Editing a minibinder against a DUF2946 family protein

The starting design was a 90-residue minibinder that lay against a DUF2946 family protein from Alcaligenaceae, using two strands and several loops. All structures and binding effects described here were predicted by computation, and none was measured.

Target sequence: MDPSVKDAIARWPDVPAVFGWLSLDPRGRWRLHPQGQAAAGGPGESITNTQIQGFIDRNYERDDAGRWFFQNGPQRVFVRLDAAPYVLRLDDAGHALLTHTGQAVSAISGWWLDDAGQLYAMASQGPGVVLDRDLPPLMERLVTEDGAALLDAIDRLAPARSLRIALPGVYDLAPLRLIDRTRVPATLGFQANPTA

Starting binder: MPLFFKLGGIRLGPGTKVDVTRIRDEDENDEDPPQAFYEVNIYDKDGELLFSFILIVPKAQAKKAIEELKDQVRDALGDDPDDVTFNIEY

Structure prediction before any mutation:
Amino acid sequence: MDPSVKDAIARWPDVPAVFGWLSLDPRGRWRLHPQGQAAAGGPGESITNTQIQGFIDRNYERDDAGRWFFQNGPQRVFVRLDAAPYVLRLDDAGHALLTHTGQAVSAISGWWLDDAGQLYAMASQGPGVVLDRDLPPLMERLVTEDGAALLDAIDRLAPARSLRIALPGVYDLAPLRLIDRTRVPATLGFQANPTA
Amino acid sequence: MPLFFKLGGIRLGPGTKVDVTRIRDEDENDEDPPQAFYEVNIYDKDGELLFSFILIVPKAQAKKAIEELKDQVRDALGDDPDDVTFNIEY
């Protein structure tokens, strides 16, 4: 968060928060809802200006209730999350993960595979979903605790049975569990559609 | 309302200066994008920056949205609503 933004919050802590204007889609794109109706659903409009995207990326935070927001000066703009607070993508070298906000992921403490085939992780920054484009190459590199390729061992994963998996040389062993997609927000500790 | 930013809870003093700067893409290959983006910088009478925020509005409603912003600033000034300078780049 920018230092000038922190100063504004301290000076004017009572500025009302807003809801319904912004969402984050499953590919990590910020979406504008011009009539303030994001809570009702819908894809929103692409925000194409790169300077604006950068400003939102740098001022993206969470509160103690697991609600994620863009801090626009003194005002919190709460975000509807279509999948997760972060969308995780492979870096340009295809080596490690970045958040959609451009931050390097230094550690992963857990993985979840949902019933739609989406892979979630608890990254060092917070909960994330792996970008759909990057999921196949990532899955090919994940290995189980005993060194087997995850794709060869995936049938051992069951509702009551986890695997321990790593990305060799990048992320240490962490649990992988199945999850029903409806349980993802509660399990990972975030609100998909935050309200006042 | 086209303006999602609200100045409620902010008090501004006489001599406030408000700069509204249009933020344009450096790549002008996009045909007429549907939103207009502004950086709003608010300064006290001595020229010290108080805070900044971005304003995202439908392009067709940009003038209306900026007039709404001006009204909110005047309300935040309270008893002296006209003691403010606006510099606006549309």

On the binder's third strand, I54 sat against the target's I52, F55 and F70 and made a backbone hydrogen bond to N72. Nearby, binder F51 touched target W12 and P74, F53 touched N72, and I56 touched L32. From the second strand, binder Q35 and F37 covered target L32 and the stretch from E45 to I52. The binder's N-terminal loop laid F4 on target W21 and V77, F5 on P74 and Q75, and I10 on W12 and V15. Another binder loop, at 23–25, met target N49 and Q51.

1. I23L/F51V changed a loop residue that touched target N49 and Q51 and a third-strand ring that lay on W12 and P74. The predicted effect on binding was essentially nil, and the starting design remained the running best. L23 kept its backbone hydrogen bond and added target I52, while V51 kept W12 and traded P74 for A8. A smaller hydrophobic side chain seemed adequate at 51, at least in this pairing.

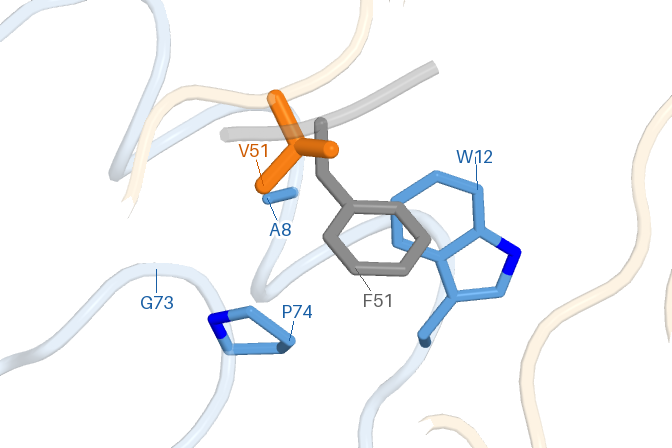
F51V beside target A8, W12, G73 and P74, with the old side chain gray, the new one orange and target residues blue. These views use one predicted model apiece and draw its polar contacts as dashes; a bond that most other predictions lack is treated as absent in the text.

2. R24H/F37Y replaced a loop arginine whose backbone bonded to target Q51 and a second-strand phenylalanine resting on I47, N49 and I52. Grafting the pair onto the running best left its modelled grip about the same, so neither was kept. H24 only grazed target N49, and Y37 held N49 and I52 but not I47. Binder I23 also lost its backbone bond to target N49, suggesting that this loop's exact bonding mattered little.

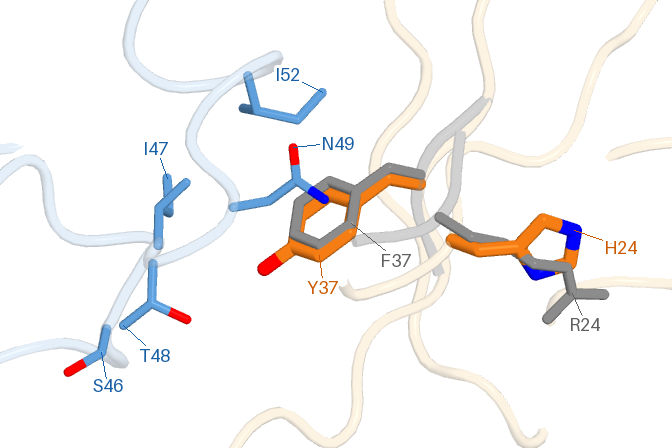
F37Y and R24H with target S46, I47, T48, N49 and I52.

3. P2S/I54V altered an N-terminal proline with no lasting target contact and the strand isoleucine seated on target I52, F55 and F70. The prediction came out as a gain, and this became the running best. S2 touched target W21 and hydrogen-bonded to the backbone of P34. V54, one methylene shorter, kept the same hydrophobic partners and the backbone bond to N72. Either the new N-terminal contacts or a neater fit of the strand-favoring valine could have been responsible.

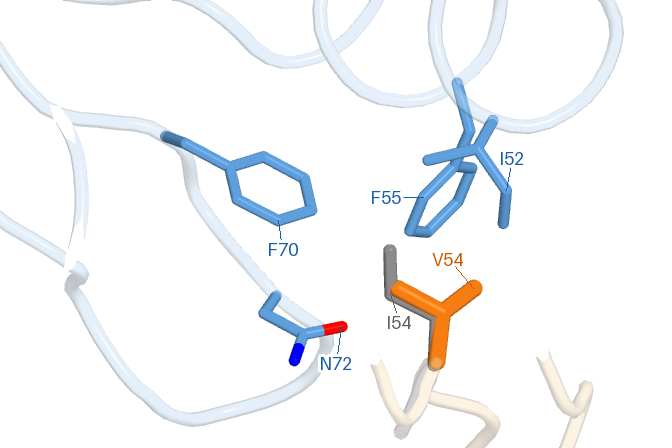
I54V among target I52, F55, F70 and N72.

4. G9S/F37N changed a loop glycine that brushed target W12 and the ring covering I47, N49 and I52. With these edits included, the binder was expected to outbind the running best, and both were carried forward. S9 had no persistent target contact, and N37 retained only I52, so the new residues' contacts did not explain the gain. A small amide may have suited the partly polar surface around target N49, or serine may have restrained the binder's loop.

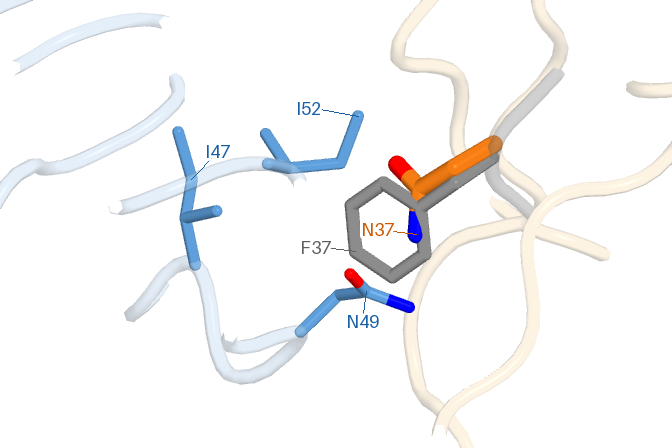
F37N beside target I47, N49 and I52.

5. F4P/R24P put prolines into two loops, replacing the ring on target W21 and V77 and the residue backbone-bonded to Q51. The variant was computed to be neutral for binding and was set aside. P4 kept W21 but lost V77. P24 bonded through its backbone to target N49, while binder E26 took over contacts with N49 and T50 from D25. The loop apparently had more than one workable way to meet the start of this helix.

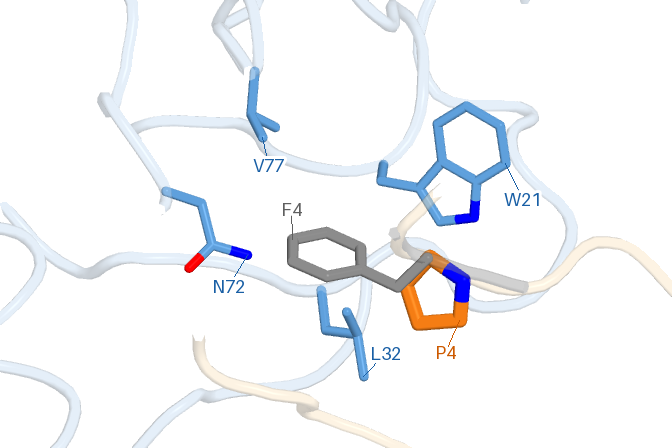
F4P with target W21, L32, N72 and V77.

6. E26P/E28L removed two acidic loop side chains, the first without a regular partner and the second just reaching target N49. Relative to the running best, this did almost nothing to predicted binding and was not adopted. P26 stayed off the target, L28 settled against target T48, and binder R24 lost its backbone bond to Q51. These positions were probably too peripheral to contribute much.

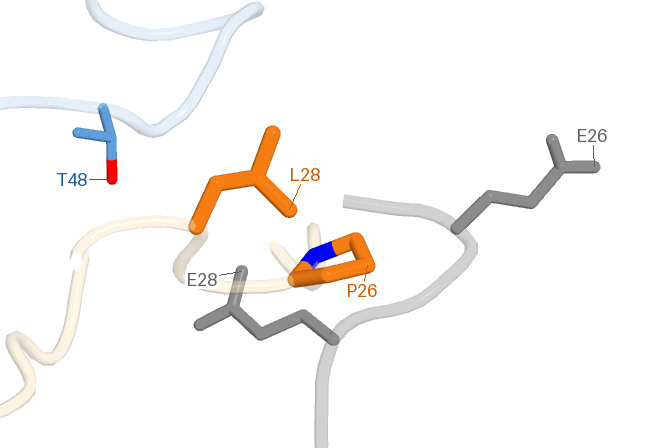
E28L and E26P near target T48, with the old binder laid onto the new pose.

7. F4Y/N37F added a hydroxyl to the ring on target W21 and V77 and restored phenylalanine where asparagine touched I52. The computed result was a loss of binding, and the running best stood. F37 recovered target I47 and N49, while Y4 kept only W21. Losing V77 was an unlikely explanation by itself, since design 5 had tolerated that. The outcome fitted a preference for asparagine at 37, although the new hydroxyl could also have been costly.

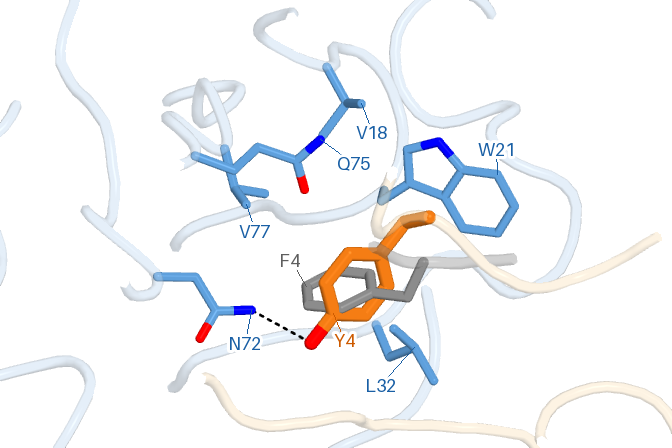
F4Y with target V18, W21, L32, N72, Q75 and V77.

8. Q35R/N37L changed two second-strand amides, one lying on target L32 and bonded to the backbone of S46, the other touching I52. Bringing them into the running best greatly loosened its modelled grip, and they were dropped. R35 kept those contacts and added a salt bridge to target E45, while L37 still touched I52. However, binder I23 and R24 lost their backbone bonds to target N49 and Q51, and binder K6 left V18. Those losses may have reflected a poorer overall fit, for which an exposed salt bridge would offer little compensation.

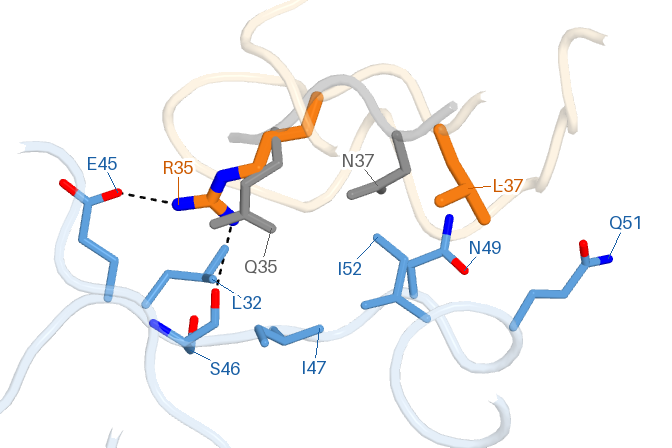
Q35R and N37L with target L32, E45, S46, I47, N49, Q51 and I52.

9. S2A/L3Y edited two N-terminal residues that, in the running best, only skimmed target W21. The predicted verdict was neutral, and nothing was carried forward. A2 and Y3 were just as loosely engaged. That the serine hydroxyl could go at no evident cost argued against its hydrogen bond in design 3 being important here.

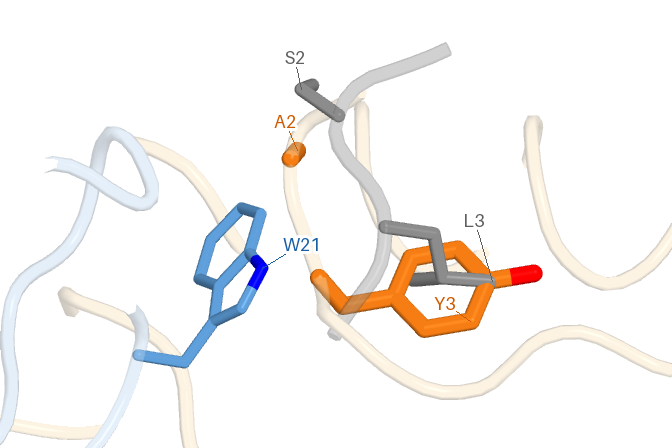
S2A and L3Y beside target W21.

10. S2D/L3M put an acid and a flexible hydrophobic side chain at the same positions on the fringe of target W21. With them, the binder was expected to track the running best closely, so it did not replace it. D2 lay more fully against W21, and M3 made only glancing contact. This end of the chain seemed largely indifferent to charge and shape.

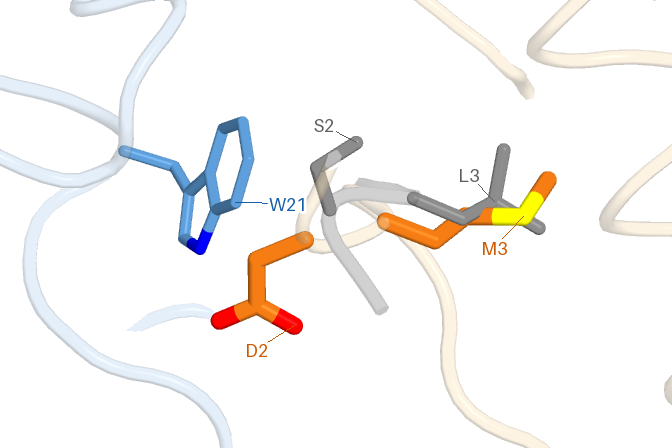
S2D and L3M beside target W21.

11. Q35L/L49R replaced the strand glutamine contacting target L32 and S46 and a loop leucine that grazed R11. The modelled change neither stabilized nor destabilized binding appreciably, and was not kept. L35 gave up the S46 hydrogen bond and lay against target L32, E45 and I47, while R49 merely brushed target S4 and R11. Hydrophobic contact may have offset the lost bond, suggesting that 35 did not need a polar tip.

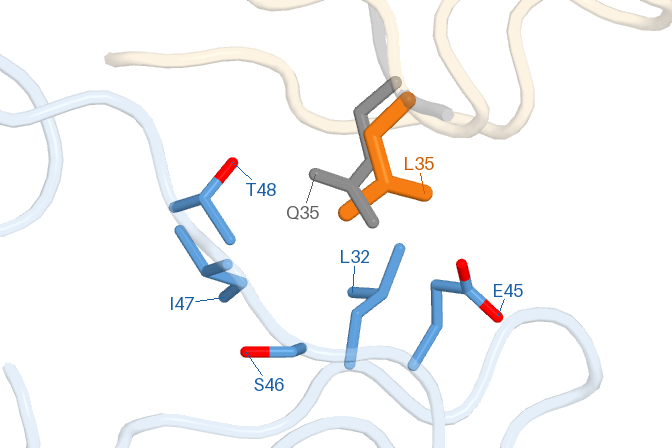
Q35L with target L32, E45, S46, I47 and T48.

12. F5Y/F53L altered the loop ring on target P74 and Q75 and the strand ring against N72. The variant was predicted to bind less well than the running best, which stayed in place. Y5 lost P74 and scarcely reached Q75, whereas L53 still touched N72. The hydroxyl may have displaced the ring from target P74, though leucine could also have supported the interface less well than a flat aromatic side chain.

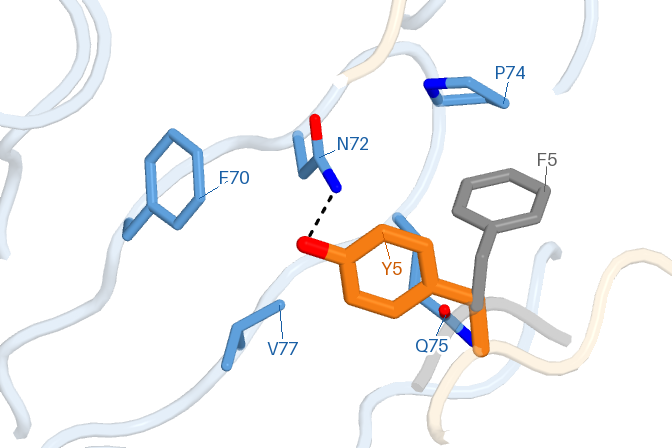
F5Y with target F70, N72, P74, Q75 and V77.

13. P34S/L50D changed a loop proline that skirted target S46 and T48 and a third-strand leucine in light contact with R11 and W12. The prediction showed no real change in binding, and the edits were left behind. S34 had no consistent partner, while D50 formed a salt bridge with target R11 and rested on W12. The charge pairing may have done little more than repay the cost of taking those groups out of water.

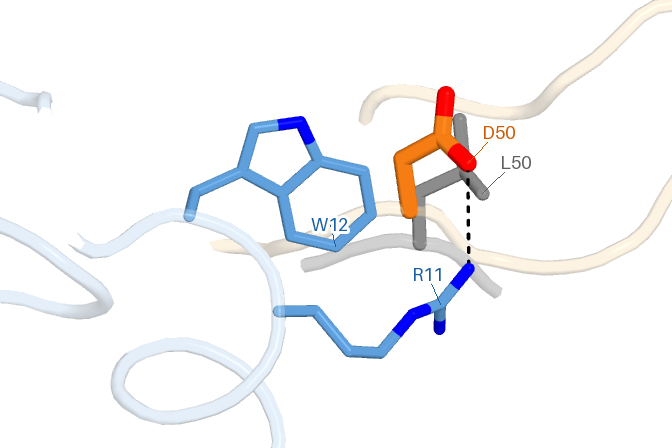
L50D beside target R11 and W12.

14. F4L/F53E removed the aromatic rings lying on target W21 and V77 and on N72. Adding this pair sharply weakened the computed hold on the target, so it was discarded. L4 left both partners and only brushed target Q75. E53 stayed against N72, but binder K6 lost target V18 and its backbone bond to Q75. A carboxylate with no apparent counter-charge, next to the hydrophobic seat of binder V54, was a plausible liability, as was the disengagement of position 4.

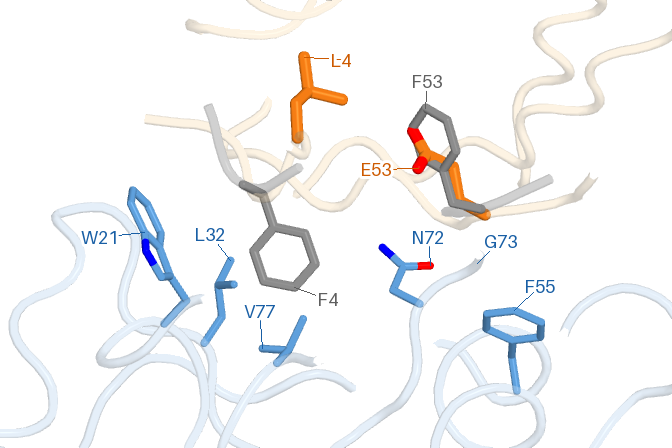
F4L and F53E with target W21, L32, F55, N72, G73 and V77.

15. K6H/R24E replaced two basic loop residues, one touching target V18 and backbone-bonded to Q75, the other backbone-bonded to Q51. The computed verdict was a draw, leaving the running best unchanged. H6 lost V18 but preserved the Q75 bond. E24 bonded to target N49, and binder E26 again took over from D25, as in design 5. Both positions bonded through the main chain, which probably explained their tolerance.

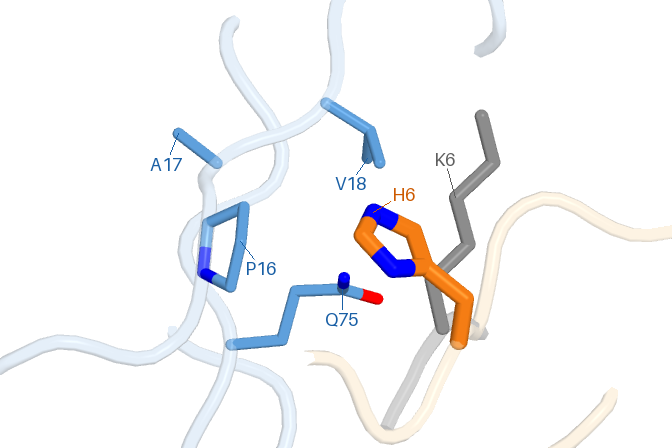
K6H with target P16, A17, V18 and Q75.

16. F5L/N37Y exchanged the ring on target P74 and Q75 for leucine and the asparagine on I52 for tyrosine. With both present, the binder was expected to fall far short of the running best, and neither was retained. L5 kept its partners and gained a backbone bond to target Q75, while Y37 added I47, N49 and a bond to the backbone of T48. Elsewhere, binder F4 lost target V77, and binder I23 and R24 lost their backbone bonds. Bulk at 37 may have disturbed the fit, but tyrosine had been about as acceptable as phenylalanine in design 2, so F5L could have contributed to so large a drop.

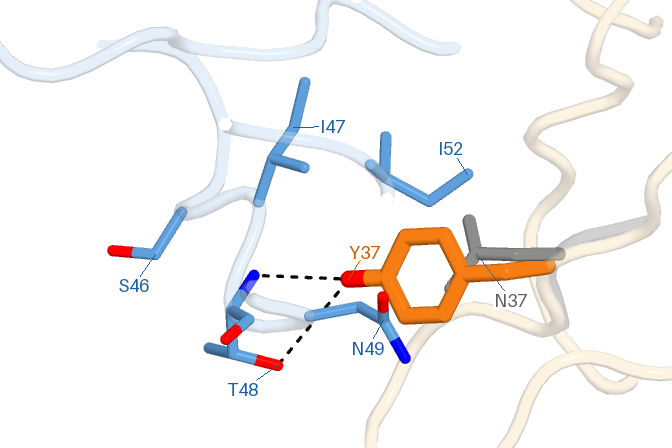
N37Y with target S46, I47, T48, N49 and I52.

The best design overall was design 4, carrying P2S/G9S/F37N/I54V. It was predicted to bind better than the start, with a confidently modelled interface.

Final binder: MSLFFKLGSIRLGPGTKVDVTRIRDEDENDEDPPQANYEVNIYDKDGELLFSFVLIVPKAQAKKAIEELKDQVRDALGDDPDDVTFNIEY

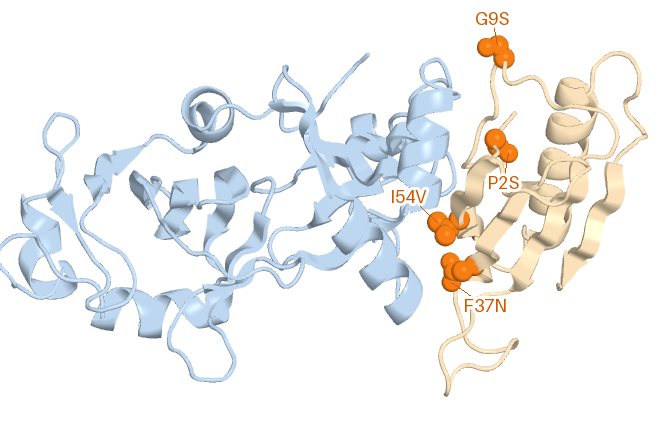
The final complex, with the target pale blue, the binder pale orange and side chains that differ from the start as orange spheres.

Because every design changed two positions, the preferences remained inferences. The predictions favored a compact, branched hydrophobic residue at binder 54, seated on target I52, F55 and F70 and backbone-bonded to N72. They favored keeping phenylalanine at binder 5, on target P74 and Q75, and at binder 53, against N72, since every design replacing either lost ground. At binder 4, phenylalanine on target W21 and V77 was the safest choice, though proline was tolerated. At binder 37, a small polar asparagine beside target I52 was preferred, and each design replacing it with phenylalanine, leucine or tyrosine did worse.

Binder 2, 3, 6, 24, 26, 28, 34, 49 and 50 accepted different chemistry, while 23, 35 and 51 tolerated alternative aliphatic side chains. The predictions argued against bulk at 37 and an acid at 53, and neither design that added a salt bridge, to target E45 or R11, improved modelled binding.